The surface this binder covers is a patchwork. Helices supply most of it, with a strand edge and two loops beside them. Small nonpolar residues, many of them alanines, make up its middle, and charged and polar residues are scattered around them. It belongs to a LuxR-type regulatory protein with an autoinducer-binding domain, from Hyphomicrobiales; proteins of this family typically switch genes on or off in response to bacterial signals. The structures and binding effects below are all computed: plausible, but not measured.

Target: MEIWFQKLIDVTAVARTREMFNGALTELARELGFEYYAYLNLQPVGTFAVSNYSPEWQDRYFSKSFSEIDPVVLIAKSTMRAFTWSSENTRKVKSRRVRQFYLDAAGFGIRSGITIPVATAFRRIAMLTIASHKPCLSLNLDLDPVAAATAVAQLHVRIEQAQIEPTAKPSIRMTAKQALMLKWSSEGKSMSDIATIENMTYANVNFHMNNARRKLGASTQAQATALATKLRLI

Starting binder: MLREIRRLIRIVRRQLRRTRNNPRIRSSFRLALRLLRALRRSVRPAIRNGEDDAYMREDLRETLEAIRAYLRRTLQEARQAQ

The predicted pose of the binder on its target:
Amino acid sequence: MEIWFQKLIDVTAVARTREMFNGALTELARELGFEYYAYLNLQPVGTFAVSNYSPEWQDRYFSKSFSEIDPVVLIAKSTMRAFTWSSENTRKVKSRRVRQFYLDAAGFGIRSGITIPVATAFRRIAMLTIASHKPCLSLNLDLDPVAAATAVAQLHVRIEQAQIEPTAKPSIRMTAKQALMLKWSSEGKSMSDIATIENMTYANVNFHMNNARRKLGASTQAQATALATKLRLI
Amino acid sequence: MLREIRRLIRIVRRQLRRTRNNPRIRSSFRLALRLLRALRRSVRPAIRNGEDDAYMREDLRETLEAIRAYLRRTLQEARQAQ
Repeated sequence: MEIWFQKLIDVTAVARTREMFNGALTELARELGFEYYAYLNLQPVGTFAVSNYSPEWQDRYFSKSFSEIDPVVLIAKSTMRAFTWSSENTRKVKSRRVRQFYLDAAGFGIRSGITIPVATAFRRIAMLTIASHKPCLSLNLDLDPVAAATAVAQLHVRIEQAQIEPTAKPSIRMTAKQALMLKWSSEGKSMSDIATIENMTYANVNFHMNNARRKLGASTQAQATALATKLRLI
Repeated sequence: MLREIRRLIRIVRRQLRRTRNNPRIRSSFRLALRLLRALRRSVRPAIRNGEDDAYMREDLRETLEAIRAYLRRTLQEARQAQ
């Protein structure tokens, strides 16, 4: 696995576009006998993804908010360690919704995989999954969870720095007023300036700005503005 | 942050010279070096492009702390292998 992590880090040094990341990550997954990869960036507004999953699976995953019940995401959040998973382990699952999730995923050829979660800015989470249509992993992979996390952390930094357009992103739940507050903030306007420009009270500007910050999980106006811009919500 | 990354690179390069006869520990230090060099490449543009990207700055700091944890473990293993 260390050589594989070295290759993952090397992708971050040369890849500049979504097409380059997609090609390199697809090939890295294939080297271990997997067909799919998915990079997920978990944010309060929802999940942003870069993956080679089918468009139909990505649409279903996001429209049904599967990230809220996906056992792989939940295990990643609770353990914050690299792990393997298989649909063959789902027979012990009590929840009917979770069993249906696994049936849907299997129908799209996603039956087993490796997931590597990493902590990112301000206690957010990103993860890299590589996945296979095979119901069980045939390899006993010795995953070094510290090496895995550090390699995926670098991947996250590079995807964000290169401003890679996600293949799937949440529906924007930001109100028109919230987006407007952040757009003026990105142009350097203070809340007093925005109140004058939009013919609003300062209290009303502050109300919408605070709601926008809270939705983004940001503690300052500057942080909210940076995050909204980075995630292309404005 | 660049100063700390450069300091850690010097530590790793020293350890690579001291562990020439231990291929497993050398492989771990080579991975650490590759991670540090990749992080350095990411930090340089963030400094040049300005200071207002608080999320990128925090992402870079989280990545540095992960590399530090990996290096700390690797250094402990190297001492025990003496």

The binder is a small helical protein that meets the target with its second and third helices. On the second, Ser27 and Ser28 hydrogen-bond to target Glu2, Arg34 forms a salt bridge with target Asp10, and Leu35 sits against Ile9 and Thr150. On the third, Tyr55 lies over Ala121, Phe122 and Lys230, Asp59 hydrogen-bonds to His156, and Tyr70 reaches Glu2. Each candidate below changes the parent, meaning the best design so far.

### E51Q/R73Q

Glu51 lies in the loop before the binder's third helix and has no steady target contact. Arg73, near the end of that helix, forms a salt bridge with target Asp144 and rests on Val146. Both become glutamine.

This candidate's engagement with the target likely intensifies, so it becomes the parent. In the model, Gln73 keeps a hydrogen bond to Asp144, Gln51 only comes near Gln161, and the unchanged Ala54 now touches Phe122. A neutral side chain can evidently still serve Asp144, but these contacts do not explain why the pair should be better.

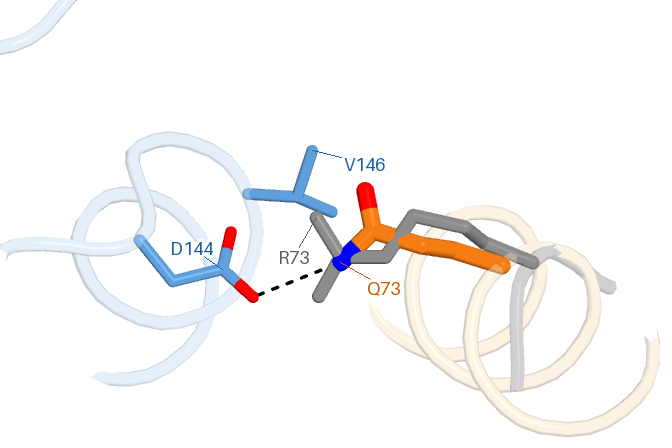
Close-up of R73Q beside target Asp144 and Val146, with the old side chain in gray, the new one in orange and the target's residues in blue. Each close-up shows one of several predicted models, with close polar atoms joined by dashes; the discussion ignores those that don't recur across predictions.

### R24M/Q73K

Arg24, early in the second helix, makes only slight contact with target Glu2. Gln73 holds the hydrogen bond to Asp144. The first becomes methionine, the second lysine.

The candidate is likely a much looser binder than the parent, which stays in place. Met24 settles on target Ile3, while Lys73 finds no steady partner. Elsewhere, Leu31 loses its contact with Glu2, and Ala38 loses both its backbone hydrogen bond to Gln154 and its packing there. The missing hydrogen bond to Asp144 may contribute, though it hardly accounts for so large a drop.

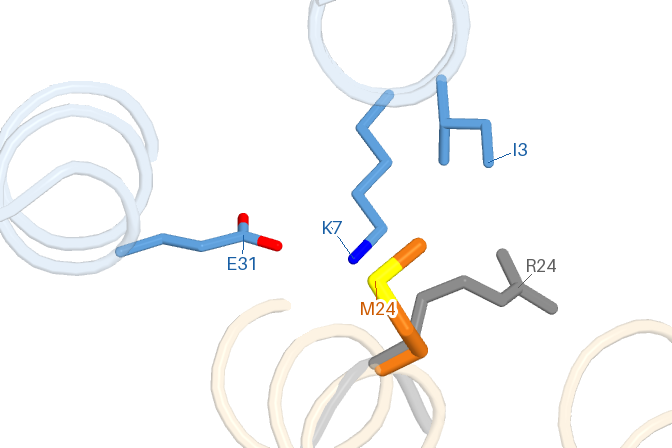
Close-up of R24M near target Ile3, Lys7 and Glu31, with the old binder laid onto the new pose.

### N21G/L35F/A66L

Asn21 sits in a loop away from the target. Leu35, mid-way along the second helix, packs against Ile9 and Thr150. Ala66, on the third helix, touches Thr150 and makes a backbone hydrogen bond to it. They become glycine, phenylalanine and leucine.

This candidate is predicted to bind the target better, and it becomes the new parent. Phe35 now covers Ile9, Ala147, Thr150 and Ala151, and its backbone hydrogen-bonds to Gln154. Leu66 lies on Ala149 and Thr150. Some contacts disappear, including Ser42's hydrogen bond to Gln154. The likely reason is that larger nonpolar side chains bury more of this alanine-rich surface; how the gain divides among the three mutations is unknown.

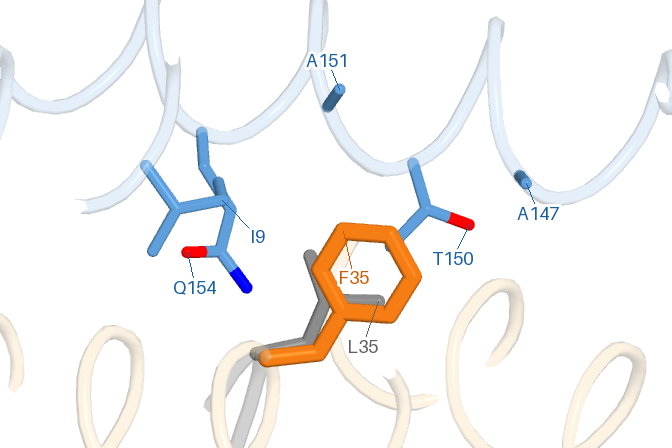
Close-up of L35F with target Ile9, Ala147, Thr150, Ala151 and Gln154.

### A54P/Y55E/T63V

All three residues are on the third helix. Ala54 touches target Phe122. Tyr55 spreads over Ala121, Phe122, Arg124, Ala226, Leu227 and Lys230. Thr63 rests on Ala153 and Gln154. The replacements are proline, glutamate and valine.

Recognition of the target is predicted to be intact, no better and no worse, so the parent is kept. Glu55 gives up much of the tyrosine's packing but stays on Phe122 and forms salt bridges with Arg124 and Lys230. Val63 keeps both of its predecessor's contacts, and Pro54 only grazes Phe122. New charge pairing probably offsets the lost aromatic contact.

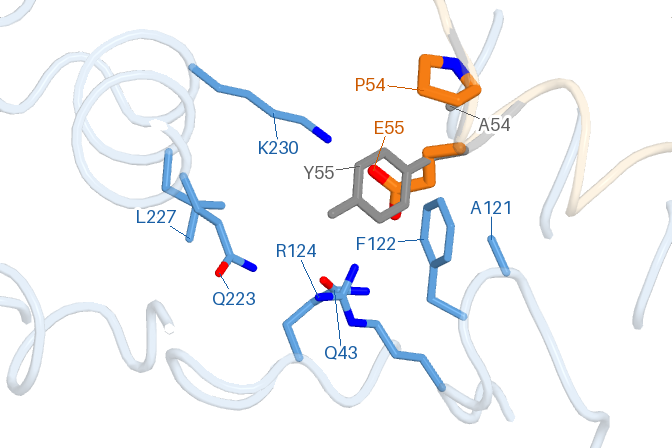
Close-up of Y55E and A54P around target Phe122, Arg124, Leu227 and Lys230.

### Y55E/E65I

Tyr55 again becomes glutamate, losing the same broad aromatic contact. This time it is paired with Glu65, a third-helix residue without a steady target contact, which becomes isoleucine.

The prediction classes this candidate as strongly affinity-reducing, and the parent remains. The model does not settle on a trustworthy placement for the binder, so there are no new contacts to interpret. The same Y55E change held level in the previous candidate, so it cannot simply be blamed here, and the cause stays open.

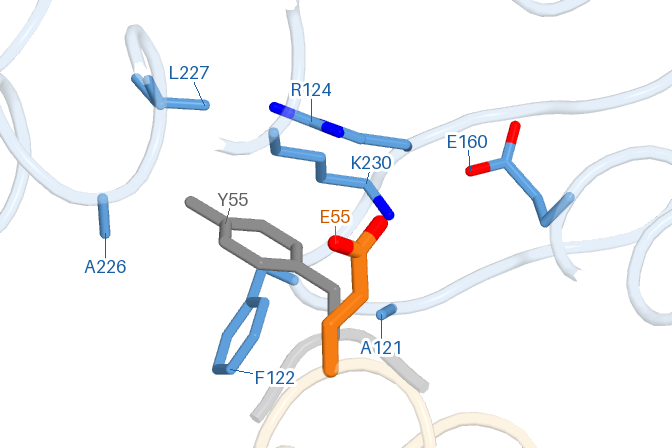
Close-up of Y55E near target Phe122, Arg124, Glu160 and Lys230, with the variant laid onto the earlier design's pose.

### L60Q/E65I

Leu60, on the third helix, packs against target Val157. It becomes glutamine, and Glu65, still without a target partner, becomes isoleucine once more.

Engagement with the target likely remains steady, and the parent carries on. Gln60 makes only light contact with Val157 and Gln161, Ile65 makes none that lasts, and Asp59 gains contact with Ala121. Position 60 probably lies where a polar side chain is affordable. E65I is also tolerated in this setting, which deepens the puzzle of the previous candidate.

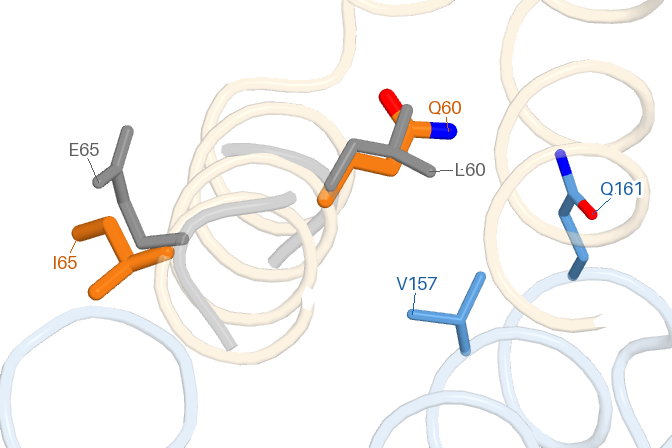
Close-up of L60Q and E65I with target Val157 and Gln161.

### R24K/P45E/E58D

Arg24 grazes target Glu2. Pro45, at the far end of the second helix, touches nothing on the target. Glu58, on the third helix, packs on Ala121. They become lysine, glutamate and aspartate.

The candidate is likely on par with the parent, which is retained. Glu45 gains a salt bridge with Arg158, and Asp58 stays on Ala121 while its side chain hydrogen-bonds to the backbone of Phe122. Gln51 also picks up a hydrogen bond to the backbone of Gln161. Lys24 has no steady contact. The pairing of Glu45 with Arg158 makes sense by charge, yet the contacts do not show why these additions bring no predicted gain.

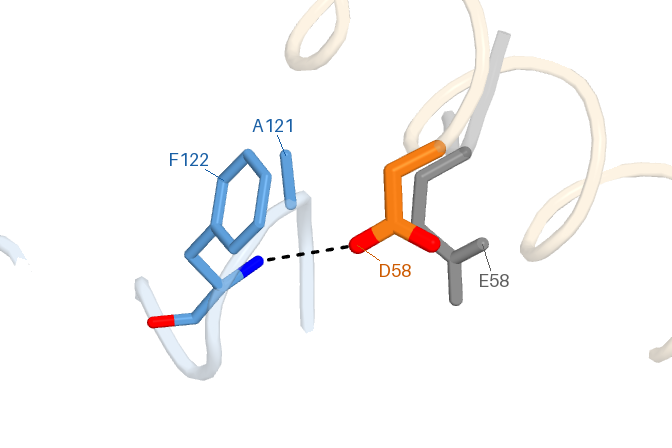
Close-up of E58D beside target Ala121 and Phe122.

### F35S/L66R/Q73M

Phe35 covers Ile9, Ala147, Thr150 and Ala151, Leu66 covers Ala149 and Thr150, and Gln73 hydrogen-bonds to Asp144. The replacements are serine, arginine and methionine.

This one is predicted to bind the target far worse, and the parent stands. Ser35 keeps the backbone hydrogen bond to Gln154 but none of the packing. Arg66 reaches Val118 and Ala149 and hydrogen-bonds to the backbone of Ala119. Met73 trades Asp144 for Val146. The likeliest reason is that a small polar residue and a charged one replace two nonpolar side chains over nonpolar ground, though the three effects cannot be separated.

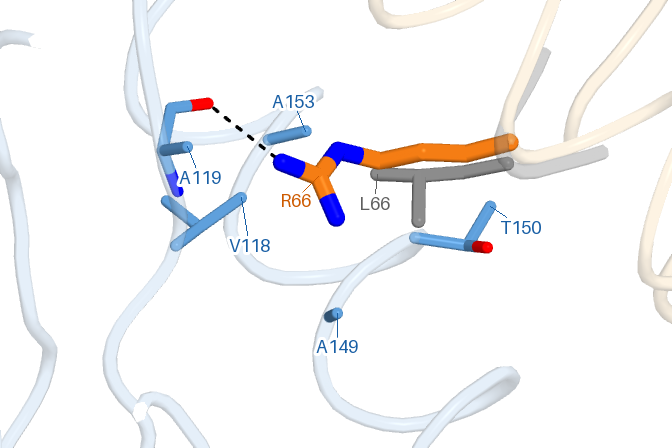
Close-up of L66R with target Val118, Ala119, Ala149, Thr150 and Ala153.

### S42T/A54Q/L66T

Ser42, late in the second helix, makes a backbone hydrogen bond to target Gln161. Ala54 touches Phe122, and Leu66 packs on Ala149 and Thr150. The new residues are threonine, glutamine and threonine.

Recognition of the target is predicted to be poorer, so nothing is carried forward. Thr42 loses the hydrogen bond and only skims Val157, Arg158 and Gln161, while Gln54 stays on Phe122. Thr66 regains a backbone hydrogen bond to Thr150 but leaves Ala149. Tyr70 also loses its hydrogen bond to Glu2, and Asp59 comes close to the like-charged Glu160. Thr66 is smaller and more polar than leucine, which probably costs nonpolar cover.

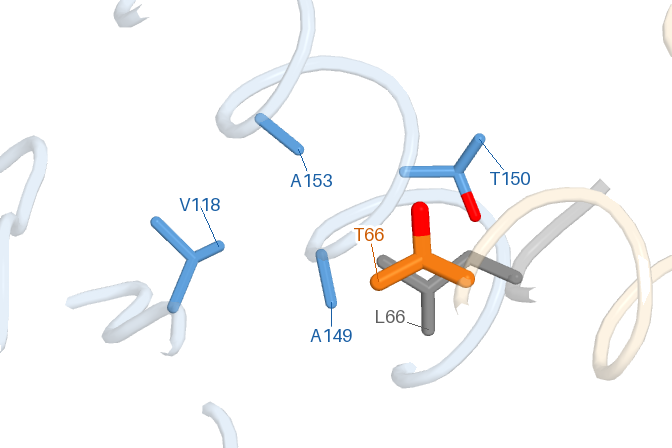
Close-up of L66T near target Val118, Ala149, Thr150 and Ala153.

### M56F/E58R/Q73H

Met56, at the start of the third helix, packs on target Glu160 and Gln161. Glu58 rests on Ala121, and Gln73 hydrogen-bonds to Asp144. They become phenylalanine, arginine and histidine.

The prediction puts this candidate in the affinity-reducing class, and the parent is unchanged. Phe56 keeps its contacts and adds Val157, and Arg58 remains on Ala121. His73 only skirts Asp144, although Tyr70 now touches that residue. The weakened polar contact at Asp144 is a plausible cost, but the mutations were not tested separately.

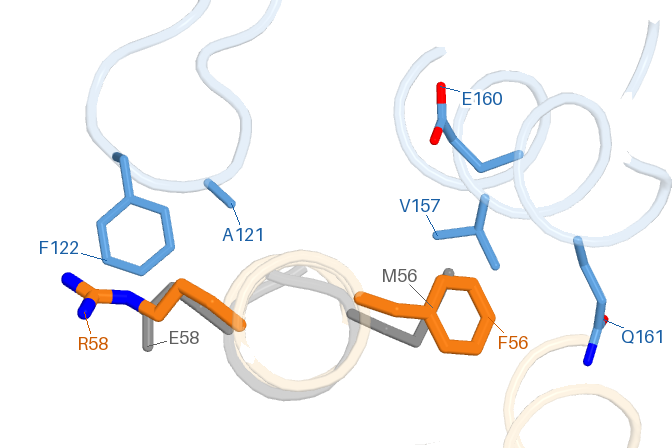
Close-up of M56F and E58R with target Ala121, Phe122, Val157, Glu160 and Gln161.

### A54L/Y70M

Ala54 touches target Phe122. Tyr70, well along the third helix, hydrogen-bonds to Glu2 and packs on Val146 and Ala147. The first becomes leucine, the second methionine.

Engagement with the target likely fades, leaving the parent in place. Leu54 shifts from Phe122 to Ala222. Met70 lies on Val146 and Ala149 but has no hydrogen bond to Glu2, and those from Ser28 to Glu2 and Gln73 to Asp144 vanish too. Methionine is nonpolar, so it is probably a poor substitute for tyrosine beside a charged glutamate.

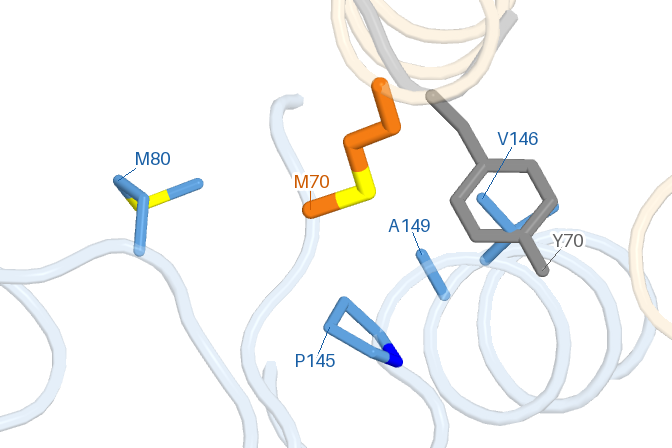
Close-up of Y70M near target Met80, Pro145, Val146 and Ala149, with the old binder laid onto the new pose.

### S28G/L60Y/E62D

Ser28, on the second helix, hydrogen-bonds to target Glu2. On the third, Leu60 packs on Val157 and Glu62 on Thr120. The replacements are glycine, tyrosine and aspartate.

The candidate is likely level with the parent, which is kept. Gly28 merely sits near Glu2, and Asp62 has only light contact around Thr120. Tyr60 still covers Val157, and Glu58 gains a hydrogen bond to the backbone of Phe122. An aromatic ring probably suits Val157 about as well as leucine does.

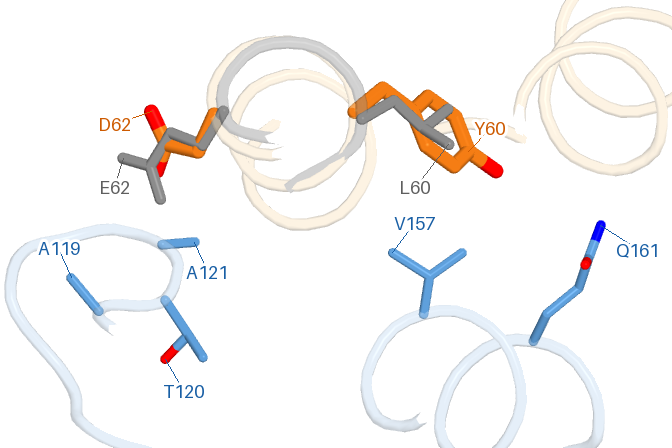
Close-up of E62D and L60Y with target Ala119, Thr120, Ala121, Val157 and Gln161.

### Y55E/A69K

Tyr55, with its wide contact from Ala121 to Lys230, becomes glutamate again. Ala69, which only brushes target Val146 from the third helix, becomes lysine.

This candidate is predicted to bind the target about as well, so the parent stays. Glu55 again rests on Phe122 and forms salt bridges with Arg124 and Lys230, and Lys69 packs on Val146. As before, opposite charges probably make up for the missing aromatic ring.

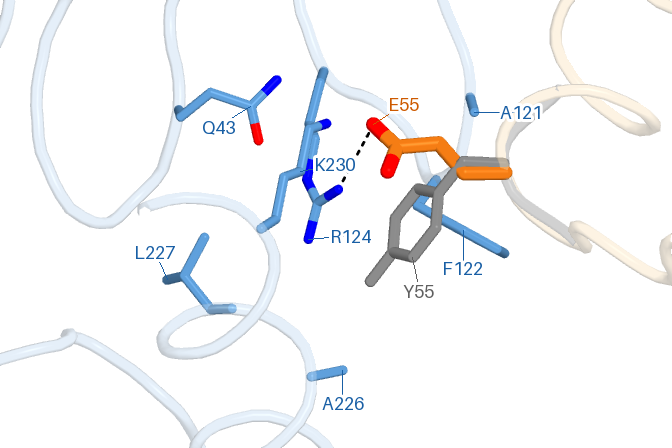
Close-up of Y55E among target Phe122, Arg124, Leu227 and Lys230.

### F35L/Y55R/L60W

Phe35 covers Ile9, Ala147, Thr150 and Ala151; Tyr55 spans Ala121 to Lys230; Leu60 packs on Val157. They become leucine, arginine and tryptophan.

Recognition of the target is predicted to be poorer, and the parent holds. Leu35 is back to touching only Ile9 and Thr150, despite renewed contacts from Ala38 and Ser42 to Gln154. Arg55 keeps Phe122 and forms a salt bridge with Glu160, while Trp60 stays on Val157. The smaller Leu35 probably leaves nonpolar surface less well covered, though the other two changes may share the blame.

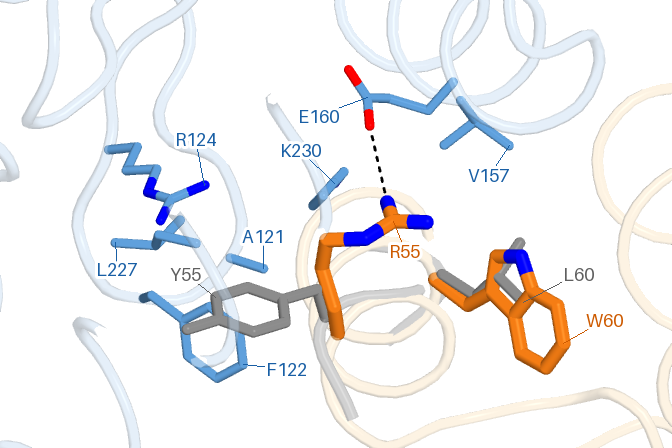
Close-up of Y55R and L60W with target Phe122, Arg124, Val157, Glu160 and Lys230.

### L60A/L66I/I67V

These three third-helix residues are all nonpolar. Leu60 packs on target Val157, Leu66 on Ala149 and Thr150, and Ile67 lightly meets Thr150 and Gln154. They become alanine, isoleucine and valine.

The prediction is strongly affinity-reducing, and the parent remains. No reliable placement emerges from the model, so the contacts cannot say why such conservative-looking changes fare so badly together.

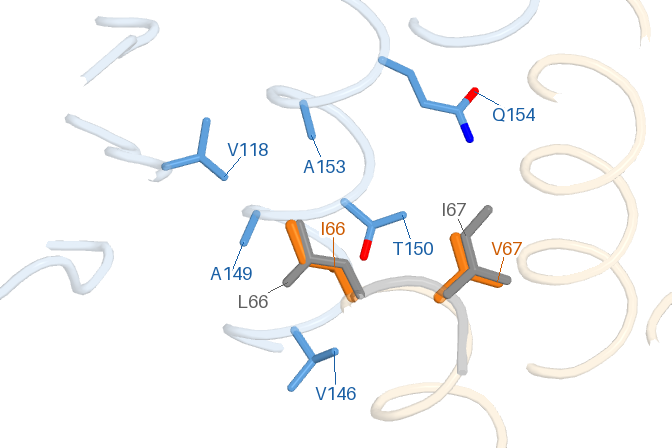
Close-up of L66I and I67V near target Ala149, Thr150, Ala153 and Gln154, with the variant laid onto the earlier design's pose.

### S42E/E58Y/Y70M

Ser42 makes its backbone hydrogen bond to target Gln161, Glu58 packs on Ala121, and Tyr70 joins Glu2, Val146 and Ala147. The new residues are glutamate, tyrosine and methionine.

Engagement with the target likely fades sharply, so the parent is not replaced. Again the model gives no dependable placement. Y70M also accompanied a weaker prediction earlier, but its share of this larger loss cannot be isolated.

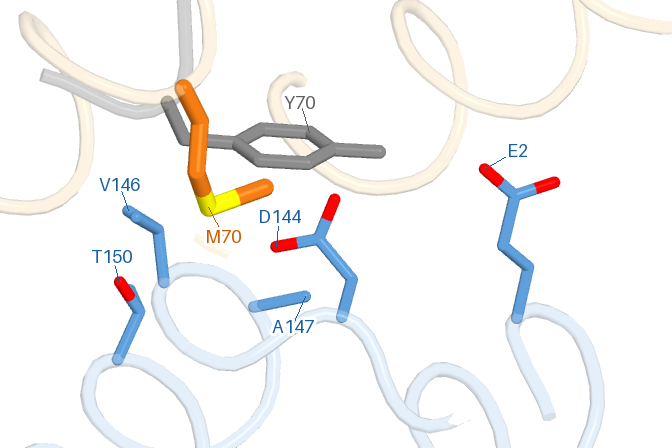
Close-up of Y70M near target Glu2, Asp144, Val146 and Ala147, with the variant laid onto the earlier design's pose.

### What this target wants from a binder

The best design overall is the N21G/L35F/A66L candidate, which also carries E51Q and R73Q. It is predicted to bind better than the starting design.

Final binder: MLREIRRLIRIVRRQLRRTRGNPRIRSSFRLALRFLRALRRSVRPAIRNGQDDAYMREDLRETLELIRAYLRQTLQEARQAQ

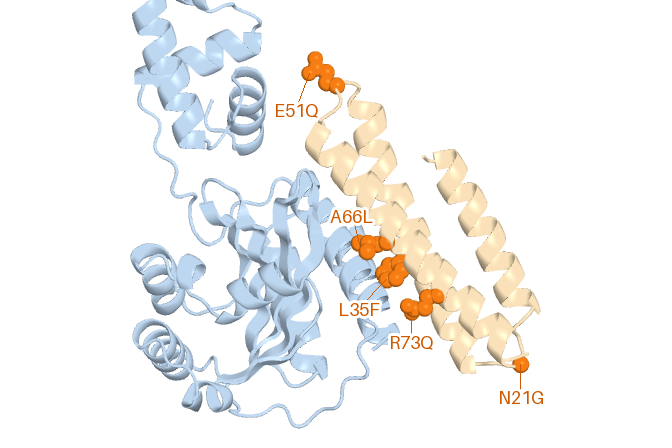
The whole final complex, with the target in pale blue, the binder in pale orange and the side chains that differ from the start shown as orange spheres.

The predictions favor nonpolar bulk at the center. Position 35 looks best with phenylalanine over Ile9, Ala147, Thr150 and Ala151; candidates with leucine or serine there fare worse. Position 66 favors leucine against Ala149 and Thr150, and candidates with threonine, arginine or isoleucine all lose ground. Every one of those candidates carried other mutations, so these are leanings rather than proofs.

Around the center, polar contacts seem to matter. Tyrosine at 70 combines a hydrogen bond to Glu2 with packing on Val146, and both candidates with methionine there are predicted to be weaker. Glutamine at 73 suits Asp144, while those with lysine, methionine or histidine do worse, again in company. Arg34 opposite Asp10 and Asp59 beside His156 were never changed; their contacts make them sensible to keep.

Other positions are more forgiving. At 55, tyrosine works through broad packing and glutamate through salt bridges with Arg124 and Lys230, though one glutamate candidate failed badly for unclear reasons. Arginine there appeared only in a weaker candidate. At 60, leucine, glutamine and tyrosine all appear workable against Val157.

The main things to avoid, then, are polar or charged replacements at 35 and 66, and the loss of the polar contacts to Glu2 and Asp144. A new salt bridge at the rim is no guarantee of a gain: the one to Arg158 came with no predicted improvement.